# Editing a minibinder against a Sanguibacter WXG100 protein

The target is a WXG100 family type VII secretion target from Sanguibacter.

Target sequence: MTIPLDVATLRARLSLIDTDLADADAALASASTADWVSTSADLFRGELSESQRCITTIGVSVDSVRSALDRVV

Starting binder: DRELIQELKDILVSVDINHKRIDTSSGRAIDIPDSELENNPELSEDQIRLLHQLKALVRASLGFVDRAVADLVNITNILIGVLDAIVAIEDANN

Here is the predicted structure of the unmutated complex.
């Protein structure tokens, strides 16, 4: 008996994750370009930068999982 | 064969650990209640409108990130299970 693995479906799900990350990154990029000067704006931009770094980390992990999926088949 | 499977499993386990421990919902400055924005005497009406737009964009991005992380972890665990099953089948055939 072989183990069923729906590679096409998993690849599509990984691509959907890439799309969600791109949408999140675009929303954060839009928010970070706001012409707003205050102490609160500086704190807000700090939190945006942390979120953008988190998105990058997730993206690297998606690439690693995609590579693993390609190597298992 | 077995060495490749272990290498791939190590990668996937690392992904699982990293994303189960990462707190992707950071809402301190971003999760300001609407009433605090509208009642702040230092903010103009145009600034309040901008902040509502920014807050909505951040909230949308958090939604995308939460879904992405949940799906990534799920896919990662599916692949780990497949690798474990391949090893079990190979062991049974020896």
């Amino acid at each position: 008996m072989t183990i069923p693995l729906d590679v096409a479906t998993l690849r599509a799900r990984l691509s959907l994750i890439d799309t969600d990350l791109a949408d999140a990154d675009a929303a954060l990029a839009s928010a970070s370009t706001a012409d707003w000067v205050s102490t609160s704006a500086d704190l807000f931009r700090g939190e945006l930068s942390e979120s953008q770094r988190c998105i990058t980390t997730i993206g690297v992990s998606v690439d690693s999982v995609r590579s693993a999926l390609d190597r298992v088949v | 064969d077995r060495e490749l499977i272990q290498e791939l499993k190590d990668i996937l386990v690392s992904v699982d650990i990293n994303h189960k421990r990462i707190d992707t919902s950071s809402g301190r400055a971003i999760d300001i209640p609407d009433s605090e924005l509208e009642n702040n005497p230092e903010l103009s009406e145009d600034q309040i409108r901008l902040l509502h737009q920014l807050k909505a964009l951040v909230r949308a991005s958090l939604g995308f990130v939460d879904r992405a992380v949940a799906d990534l972890v799920n896919i990662t665990n599916i692949l780990i299970g497949v690798l474990d099953a391949i090893v079990a089948i190979e062991d049974a055939n020896n």

Nothing here is measured in the lab: every structure and every effect on binding is a computed prediction.

## V15->G + S61->V + L72->D

If we introduce V15->G + S61->V + L72->D, predicted binding is much looser, with no reliable placement on the target. In the parent, binder V15 rests on target S61 and V65, binder S61 on target A24 and L28, and binder L72 on target V62 and V65. Burying an aspartate against valines is probably costly, but glycine also removes packing and weakens a helix, so the blame cannot be assigned.

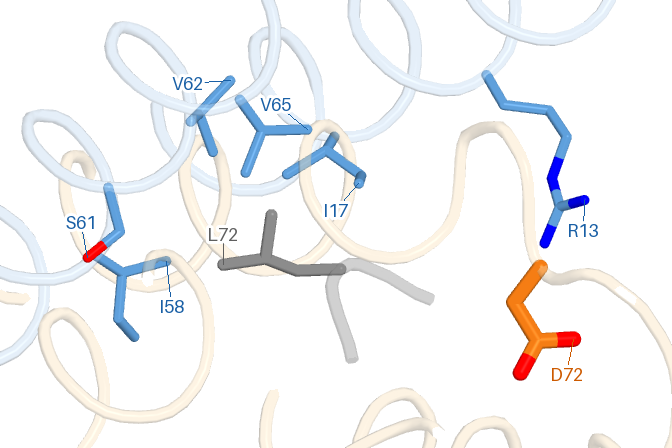
L72->D laid onto the parent's pose near target I17, V62 and V65, with the old side chain gray, the new one orange and target residues blue. Here and below, any dashes link polar atoms that lie close in one sampled model; a bond that most other predictions lack is treated as absent in the text.

## L72->I + I89->W

For predicted binding, L72->I + I89->W is harmful. Binder I72 keeps target V62 and V65 and adds I17, while W89 only grazes target I3. However, the pose shifts: binder H19 leaves target I58 and S61, and binder L57 leaves target A31. Hydrophobicity is preserved, so I suspect shape, either the branching at 72 or the bulk at 89.

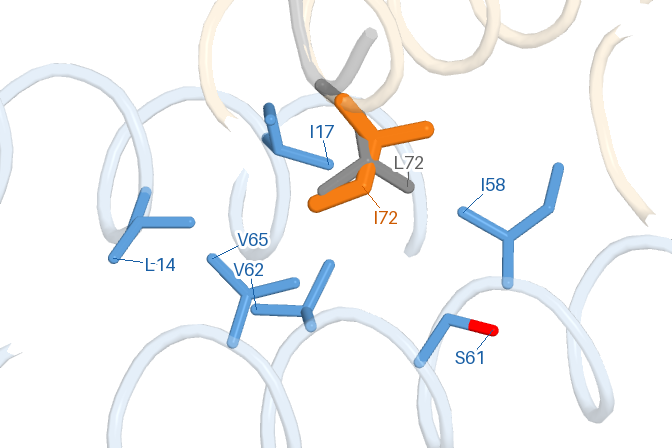
L72->I beside target I17, V62 and V65.

## D71->K + A85->Y

Given D71->K + A85->Y, the design is expected to fall short of the parent. Binder D71 forms a salt bridge with target R13 and lies against I17. In the variant's different pose, K71 pairs with target D20 instead, and Y85 meets target L10 and L69 where alanine met I3. Charge repulsion from R13 or the large new ring could each drive the rearrangement.

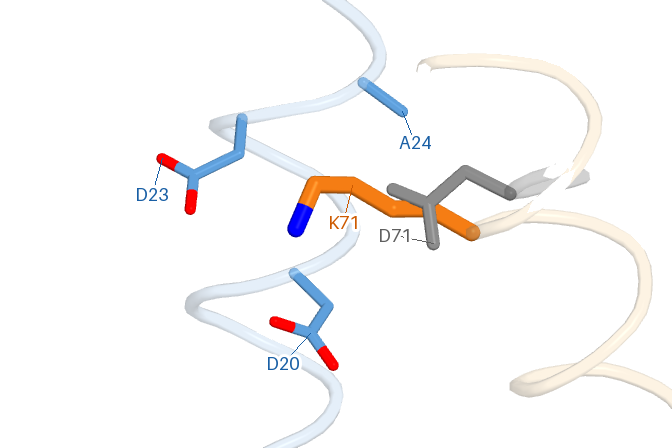
D71->K near target D20, D23 and A24, with the old binder laid onto the new pose.

## A29->N + L54->A + I78->H

Relative to the parent, A29->N + L54->A + I78->H gives an equivalent binder in the prediction, and the parent stays. Binder A54 retains target A31 and F44 but gives up the leucine's reach to A34 and W36. Binder H78 still meets target L10, and position 29 still only brushes target E47. The leucine's full bulk at 54 appears dispensable.

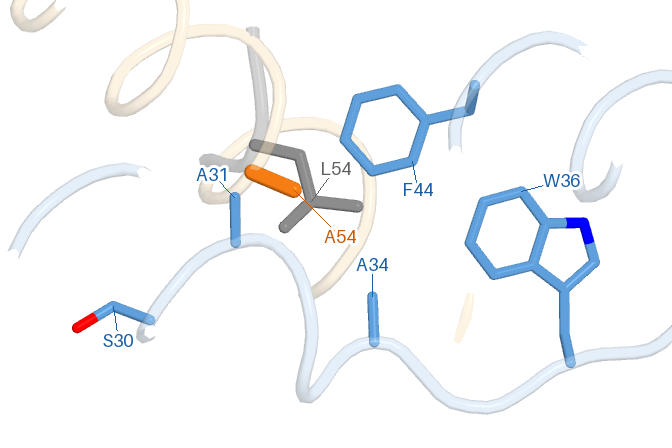
L54->A among target A31, A34, W36 and F44.

## L4->T + Q47->R

With L4->T + Q47->R, we see steady predicted binding, so neither edit is kept. Binder position 4 is marginal to target R71 either way. Binder R47 hydrogen-bonds to the backbone of target D35 and lies along W36, which glutamine hardly reached. These contacts with a loop probably gain little because they compete with water.

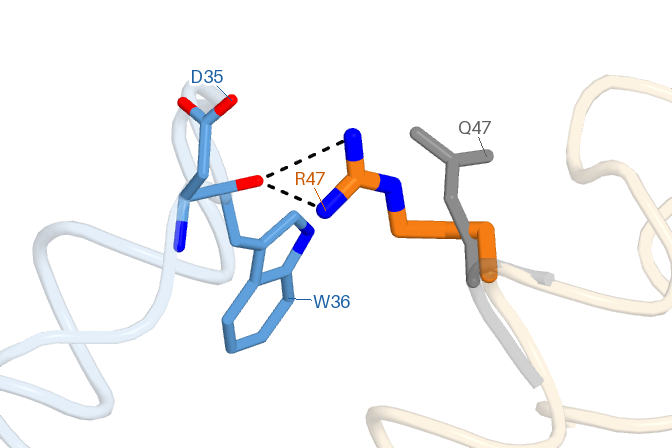
Q47->R beside target D35 and W36.

## A29->Y + L54->E + I75->N

The combination A29->Y + L54->E + I75->N is predicted to be very harmful, and no convincing complex forms. In the parent, binder L54 sits by target W36 and F44, binder I75 lies against target R13 and L14, and binder A29 is peripheral. Since alanine is tolerated at 54, a buried charge is a likelier problem there than lost leucine contacts. Polar N75 and bulky Y29 may also contribute.

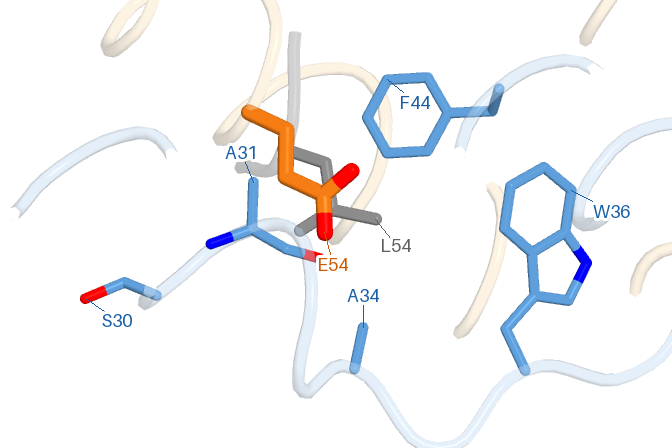
L54->E laid onto the parent's pose among target A31, A34, W36 and F44.

## L8->M + L12->E + Q47->R

Given L8->M + L12->E + Q47->R, the design is expected to fall far below the parent, and its pose is undetermined. Binder R47 is tolerated alongside T4, which points toward the first helix. There, binder L8 covers target A68, R71 and V72, and binder L12 covers target V65 and A68. Glutamate against that nonpolar patch is my main suspect, though methionine is not cleared.

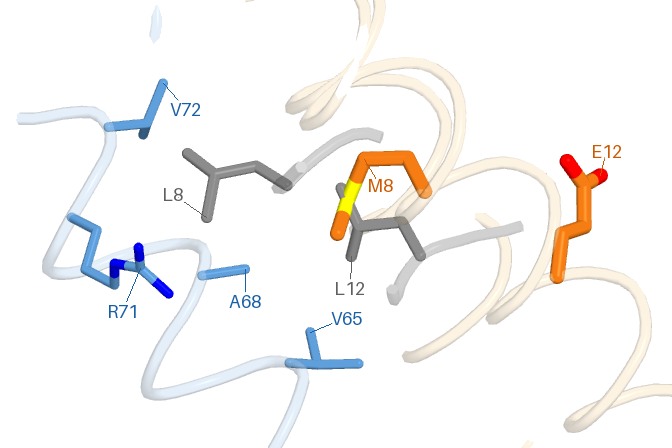
L8->M + L12->E laid onto the parent's pose near target V65, A68, R71 and V72.

## E7->V + L72->M

Compared with the parent, E7->V + L72->M makes a poorer predicted binder. Valine cannot maintain the salt bridge from binder E7 to target R71. The binder docks differently, with M72 on target I55 and I58 instead of V62 and V65. Both the salt bridge and the leucine's shape may help hold the helices in register.

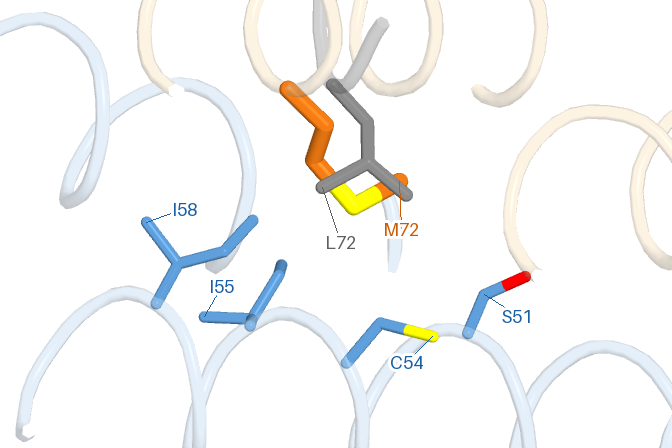
L72->M near target C54, I55 and I58, with the old binder laid onto the new pose.

## A29->K + L50->H + D71->R

If we introduce A29->K + L50->H + D71->R, modelled binding is much looser and no pose is trustworthy. Binder L50 normally touches target W36, and binder A29 barely reaches target E47. The clearest conflict is at binder 71, where an arginine would face target R13 in place of a salt bridge, although the other edits could add to the loss.

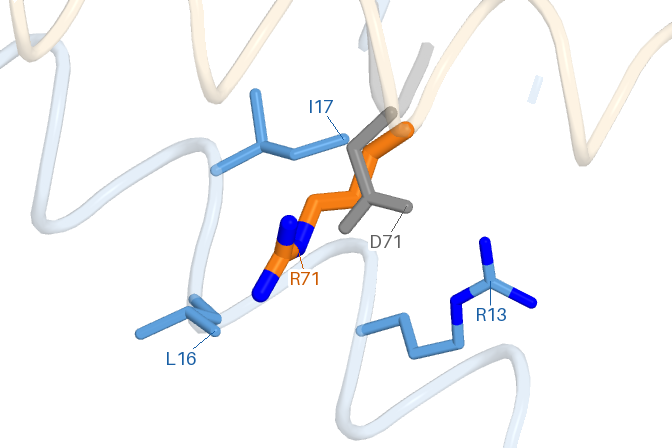
D71->R laid onto the parent's pose near target R13, L16 and I17.

## L51->V + D71->K

For predicted binding, L51->V + D71->K is strongly harmful, leaving the binder without a dependable position. Valine shortens binder L51, which contacts target W36, and lysine again reverses the charge opposite target R13. Every design with a positive residue at 71 fares worse, with different companion edits each time, which suggests that the acid matters.

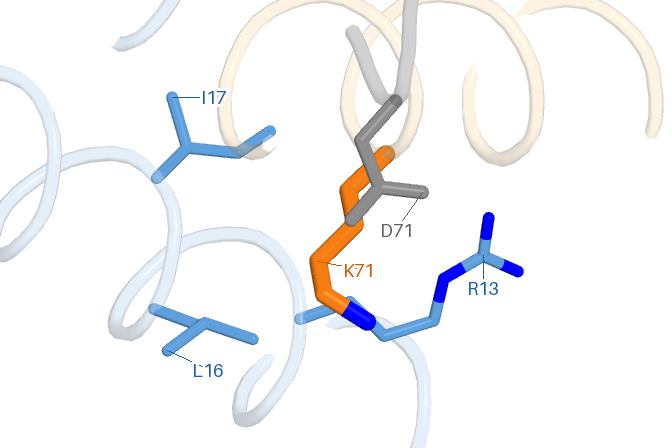
D71->K laid onto the parent's pose near target R13, L16 and I17.

## V15->L + I22->T + R67->Y

Given V15->L + I22->T + R67->Y, we expect binding well short of the parent's, with no settled complex. Tyrosine removes the salt bridge from binder R67 to target D20, and leucine may crowd the site of binder V15 against target S61 and V65. Binder I22 has no consistent target contact in the parent, so the contacts say little about its part.

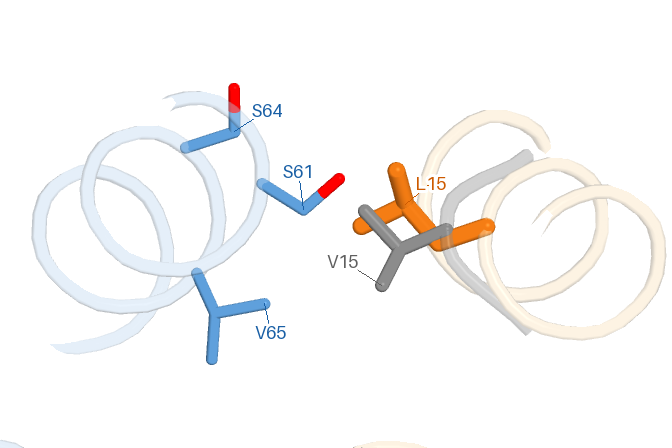
V15->L laid onto the parent's pose near target S61, S64 and V65.

## L4->Q + A68->V

Relative to the parent, L4->Q + A68->V gives a weaker predicted binder. Binder Q4 loses an already faint contact, while binder V68 meets target I17 and D20 where alanine met L21. Further along, binder L54 and L57 lose contacts around target S30 to A34, and binder V58 gains target L28 and L48. Valine may be too large at 68 and tilt the helix.

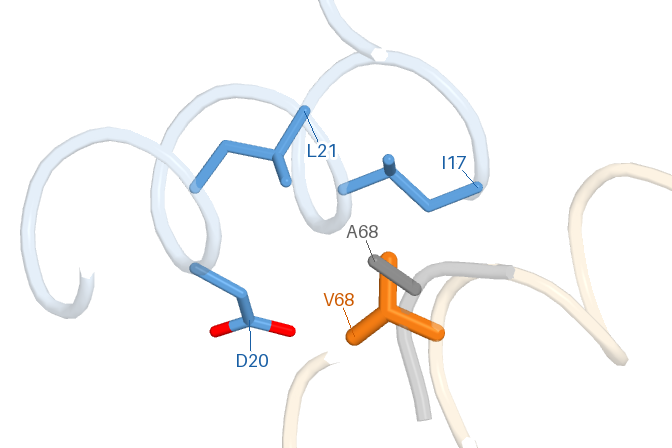
A68->V beside target I17, D20 and L21.

## E7->W + V65->T + R67->E

With E7->W + V65->T + R67->E, predicted binding becomes far looser and the docking is unresolved. The edits remove the salt bridges from binder E7 to target R71 and from binder R67 to target D20, and the latter becomes a pairing of like charges. Binder T65 also brings a hydroxyl toward target I55. Any of these could contribute.

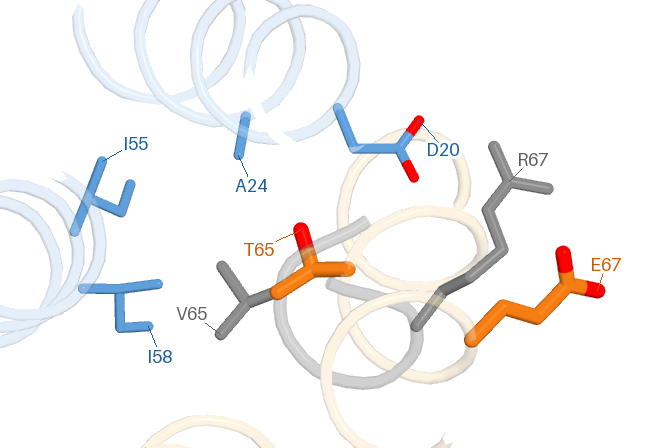
V65->T + R67->E laid onto the parent's pose near target D20, A24, I55 and I58.

## L50->A + L51->M + L79->I

For predicted binding, L50->A + L51->M + L79->I is inconsequential, so the starting design remains the parent. Binder A50 lets go of target W36, while M51 holds it and adds F44. Binder I79 keeps target L69 but loses L5, and binder S61 gains a hydrogen bond to the backbone of target A24. Small gains and losses may simply cancel.

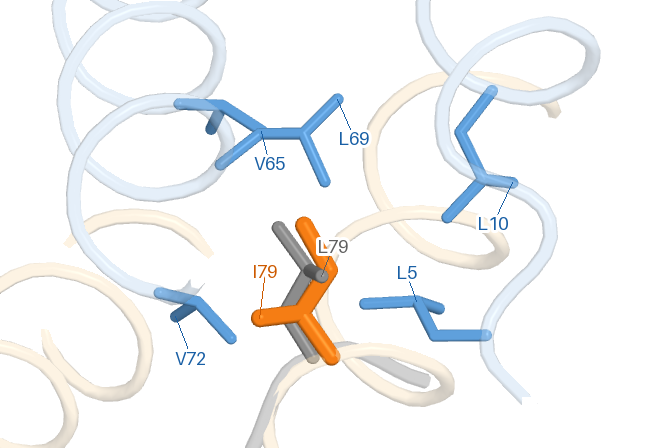
L79->I among target L5, L10, V65, L69 and V72.

## R21->K + T24->F

Given R21->K + T24->F, the design is expected to surpass the parent, and it becomes the new parent. Binder position 21 has no regular target contact before or after, but F24 reaches target C54 and I58, which threonine did not. Binder L43 gains target W36 and binder V58 gains target L28 and L48, while binder L54 and L57 lose some contacts. Covering nonpolar surface with the ring is a plausible explanation, though that edit is not tested alone.

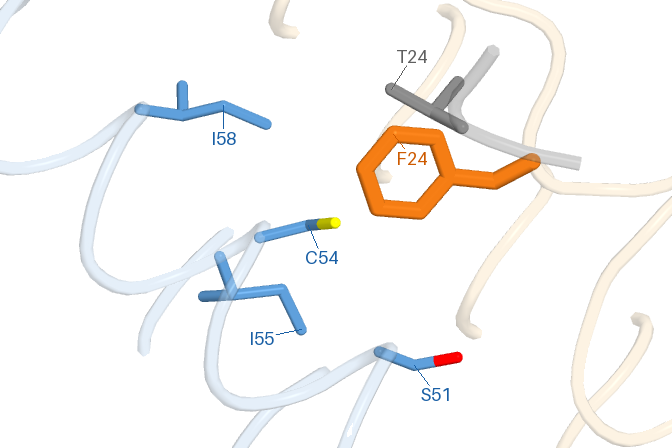
T24->F beside target S51, C54, I55 and I58.

## P33->V + I75->V + L79->I

Relative to that parent, P33->V + I75->V + L79->I makes a far better predicted binder, and all three edits are carried forward. Binder V33 nestles against target W36 and F44, where proline had no lasting contact. Binder V75 adds target L10 to R13 and L14, and I79 again keeps only target L69. The first helix also resettles, with binder L4 gaining target A68 and R71, L8 trading target R71 for V65, and L12 disengaging.

Replacing proline restores a backbone NH and may let this helix lie better along the target. That is an attractive explanation, but the edits are not separated here.

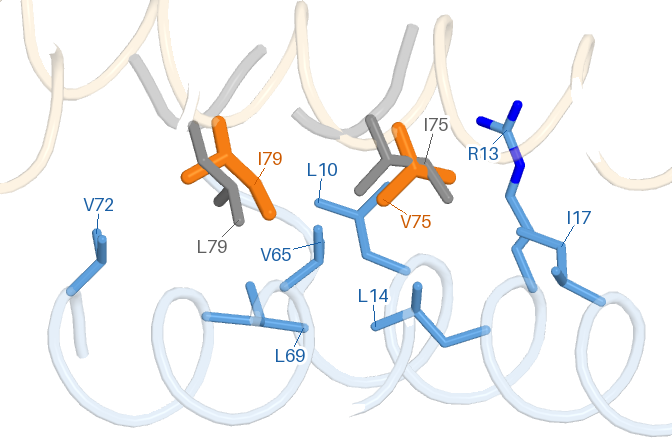
I75->V + L79->I near target L10, R13, L14 and L69.

## N18->S + H19->Y + V82->E

If we introduce N18->S + H19->Y + V82->E, predicted binding holds steady and the parent is retained. Binder S18 keeps target I58 but loses C54 and T57, and position 19, now peripheral, only skims target I58 either way. Binder E82 keeps target L5 and loses I3. Near the target's N-terminus, its charge can probably stay in water.

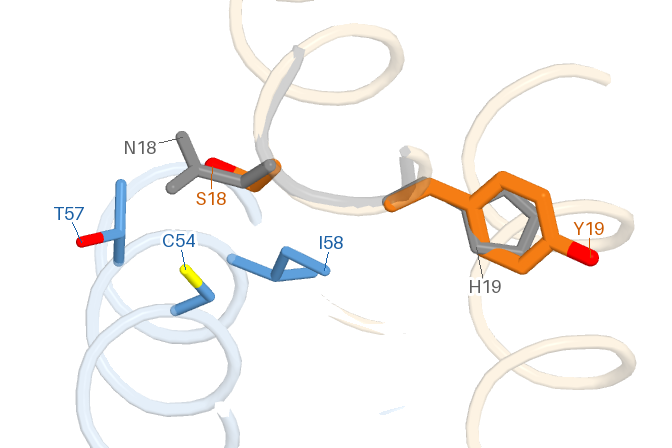
N18->S + H19->Y beside target C54, T57 and I58.

## Q47->K + V75->I

For predicted binding, Q47->K + V75->I makes no real difference, and neither edit is kept. Binder K47 gains a salt bridge and a backbone hydrogen bond with target D35, again to no evident benefit. Binder I75 touches target L10, R13 and L14 just as valine does. This suggests that the smaller residue at 75 is not the main source of the earlier gain.

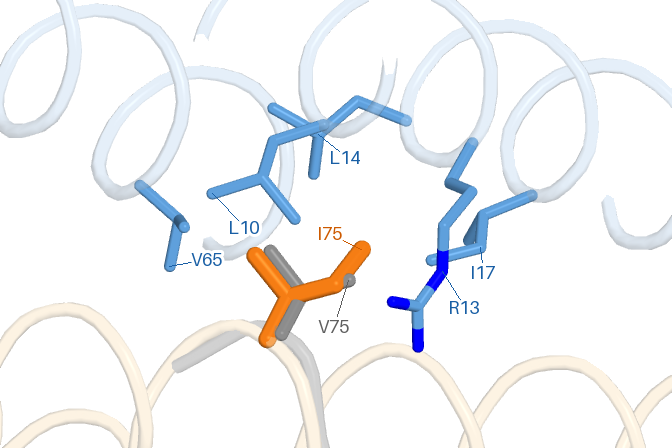
V75->I beside target L10, R13 and L14.

## What this target wants from a binder

The best design carries R21->K + T24->F + P33->V + I75->V + L79->I. It has a confidently modelled interface and is predicted to bind far better than the start.

Final binder: DRELIQELKDILVSVDINHKKIDFSSGRAIDIVDSELENNPELSEDQIRLLHQLKALVRASLGFVDRAVADLVNVTNIIIGVLDAIVAIEDANN

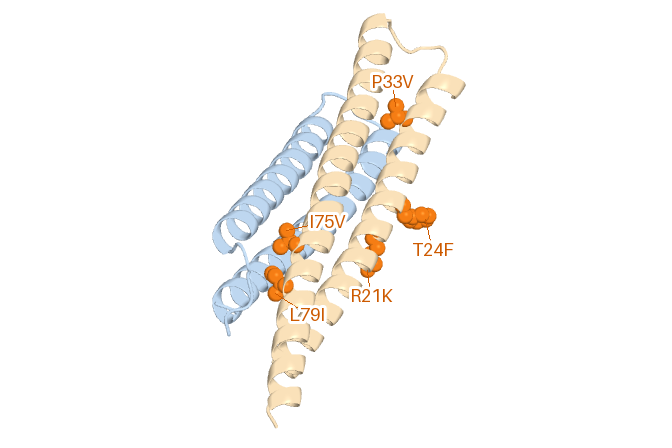
The whole final complex, with the target pale blue, the binder pale orange and side chains that differ from the start as orange spheres.

The predictions favor two helices laying nonpolar side chains along the target. On the second helix, that means leucine at binder 72 against target I17, V62 and V65, a small alanine at 68 against target L21, and valine or isoleucine at 75 against target L14. On the first, binder L4, L8 and I11 cover target S61 to R71. The target's W36 and F44 are best met by nonpolar residues, with valine rather than proline at binder 33, leucine or methionine at 51, and leucine or alanine at 54. Binder F24 arrives with a gain but is not a steady contact in the final model, so its role is less certain.

The predictions also favor keeping three salt bridges: binder D71 to target R13, binder R67 to target D20, and binder E7 to target R71. Every design that breaks one fares worse, although always in company with other edits.

The changes to avoid, on the same grouped evidence, are charge reversals at binder 67 and 71, acids at the nonpolar positions 12, 54 and 72, and extra bulk at 68. Binder 18, 19, 78 and 82 look more forgiving, and added polar contacts from 47 bring no predicted gain.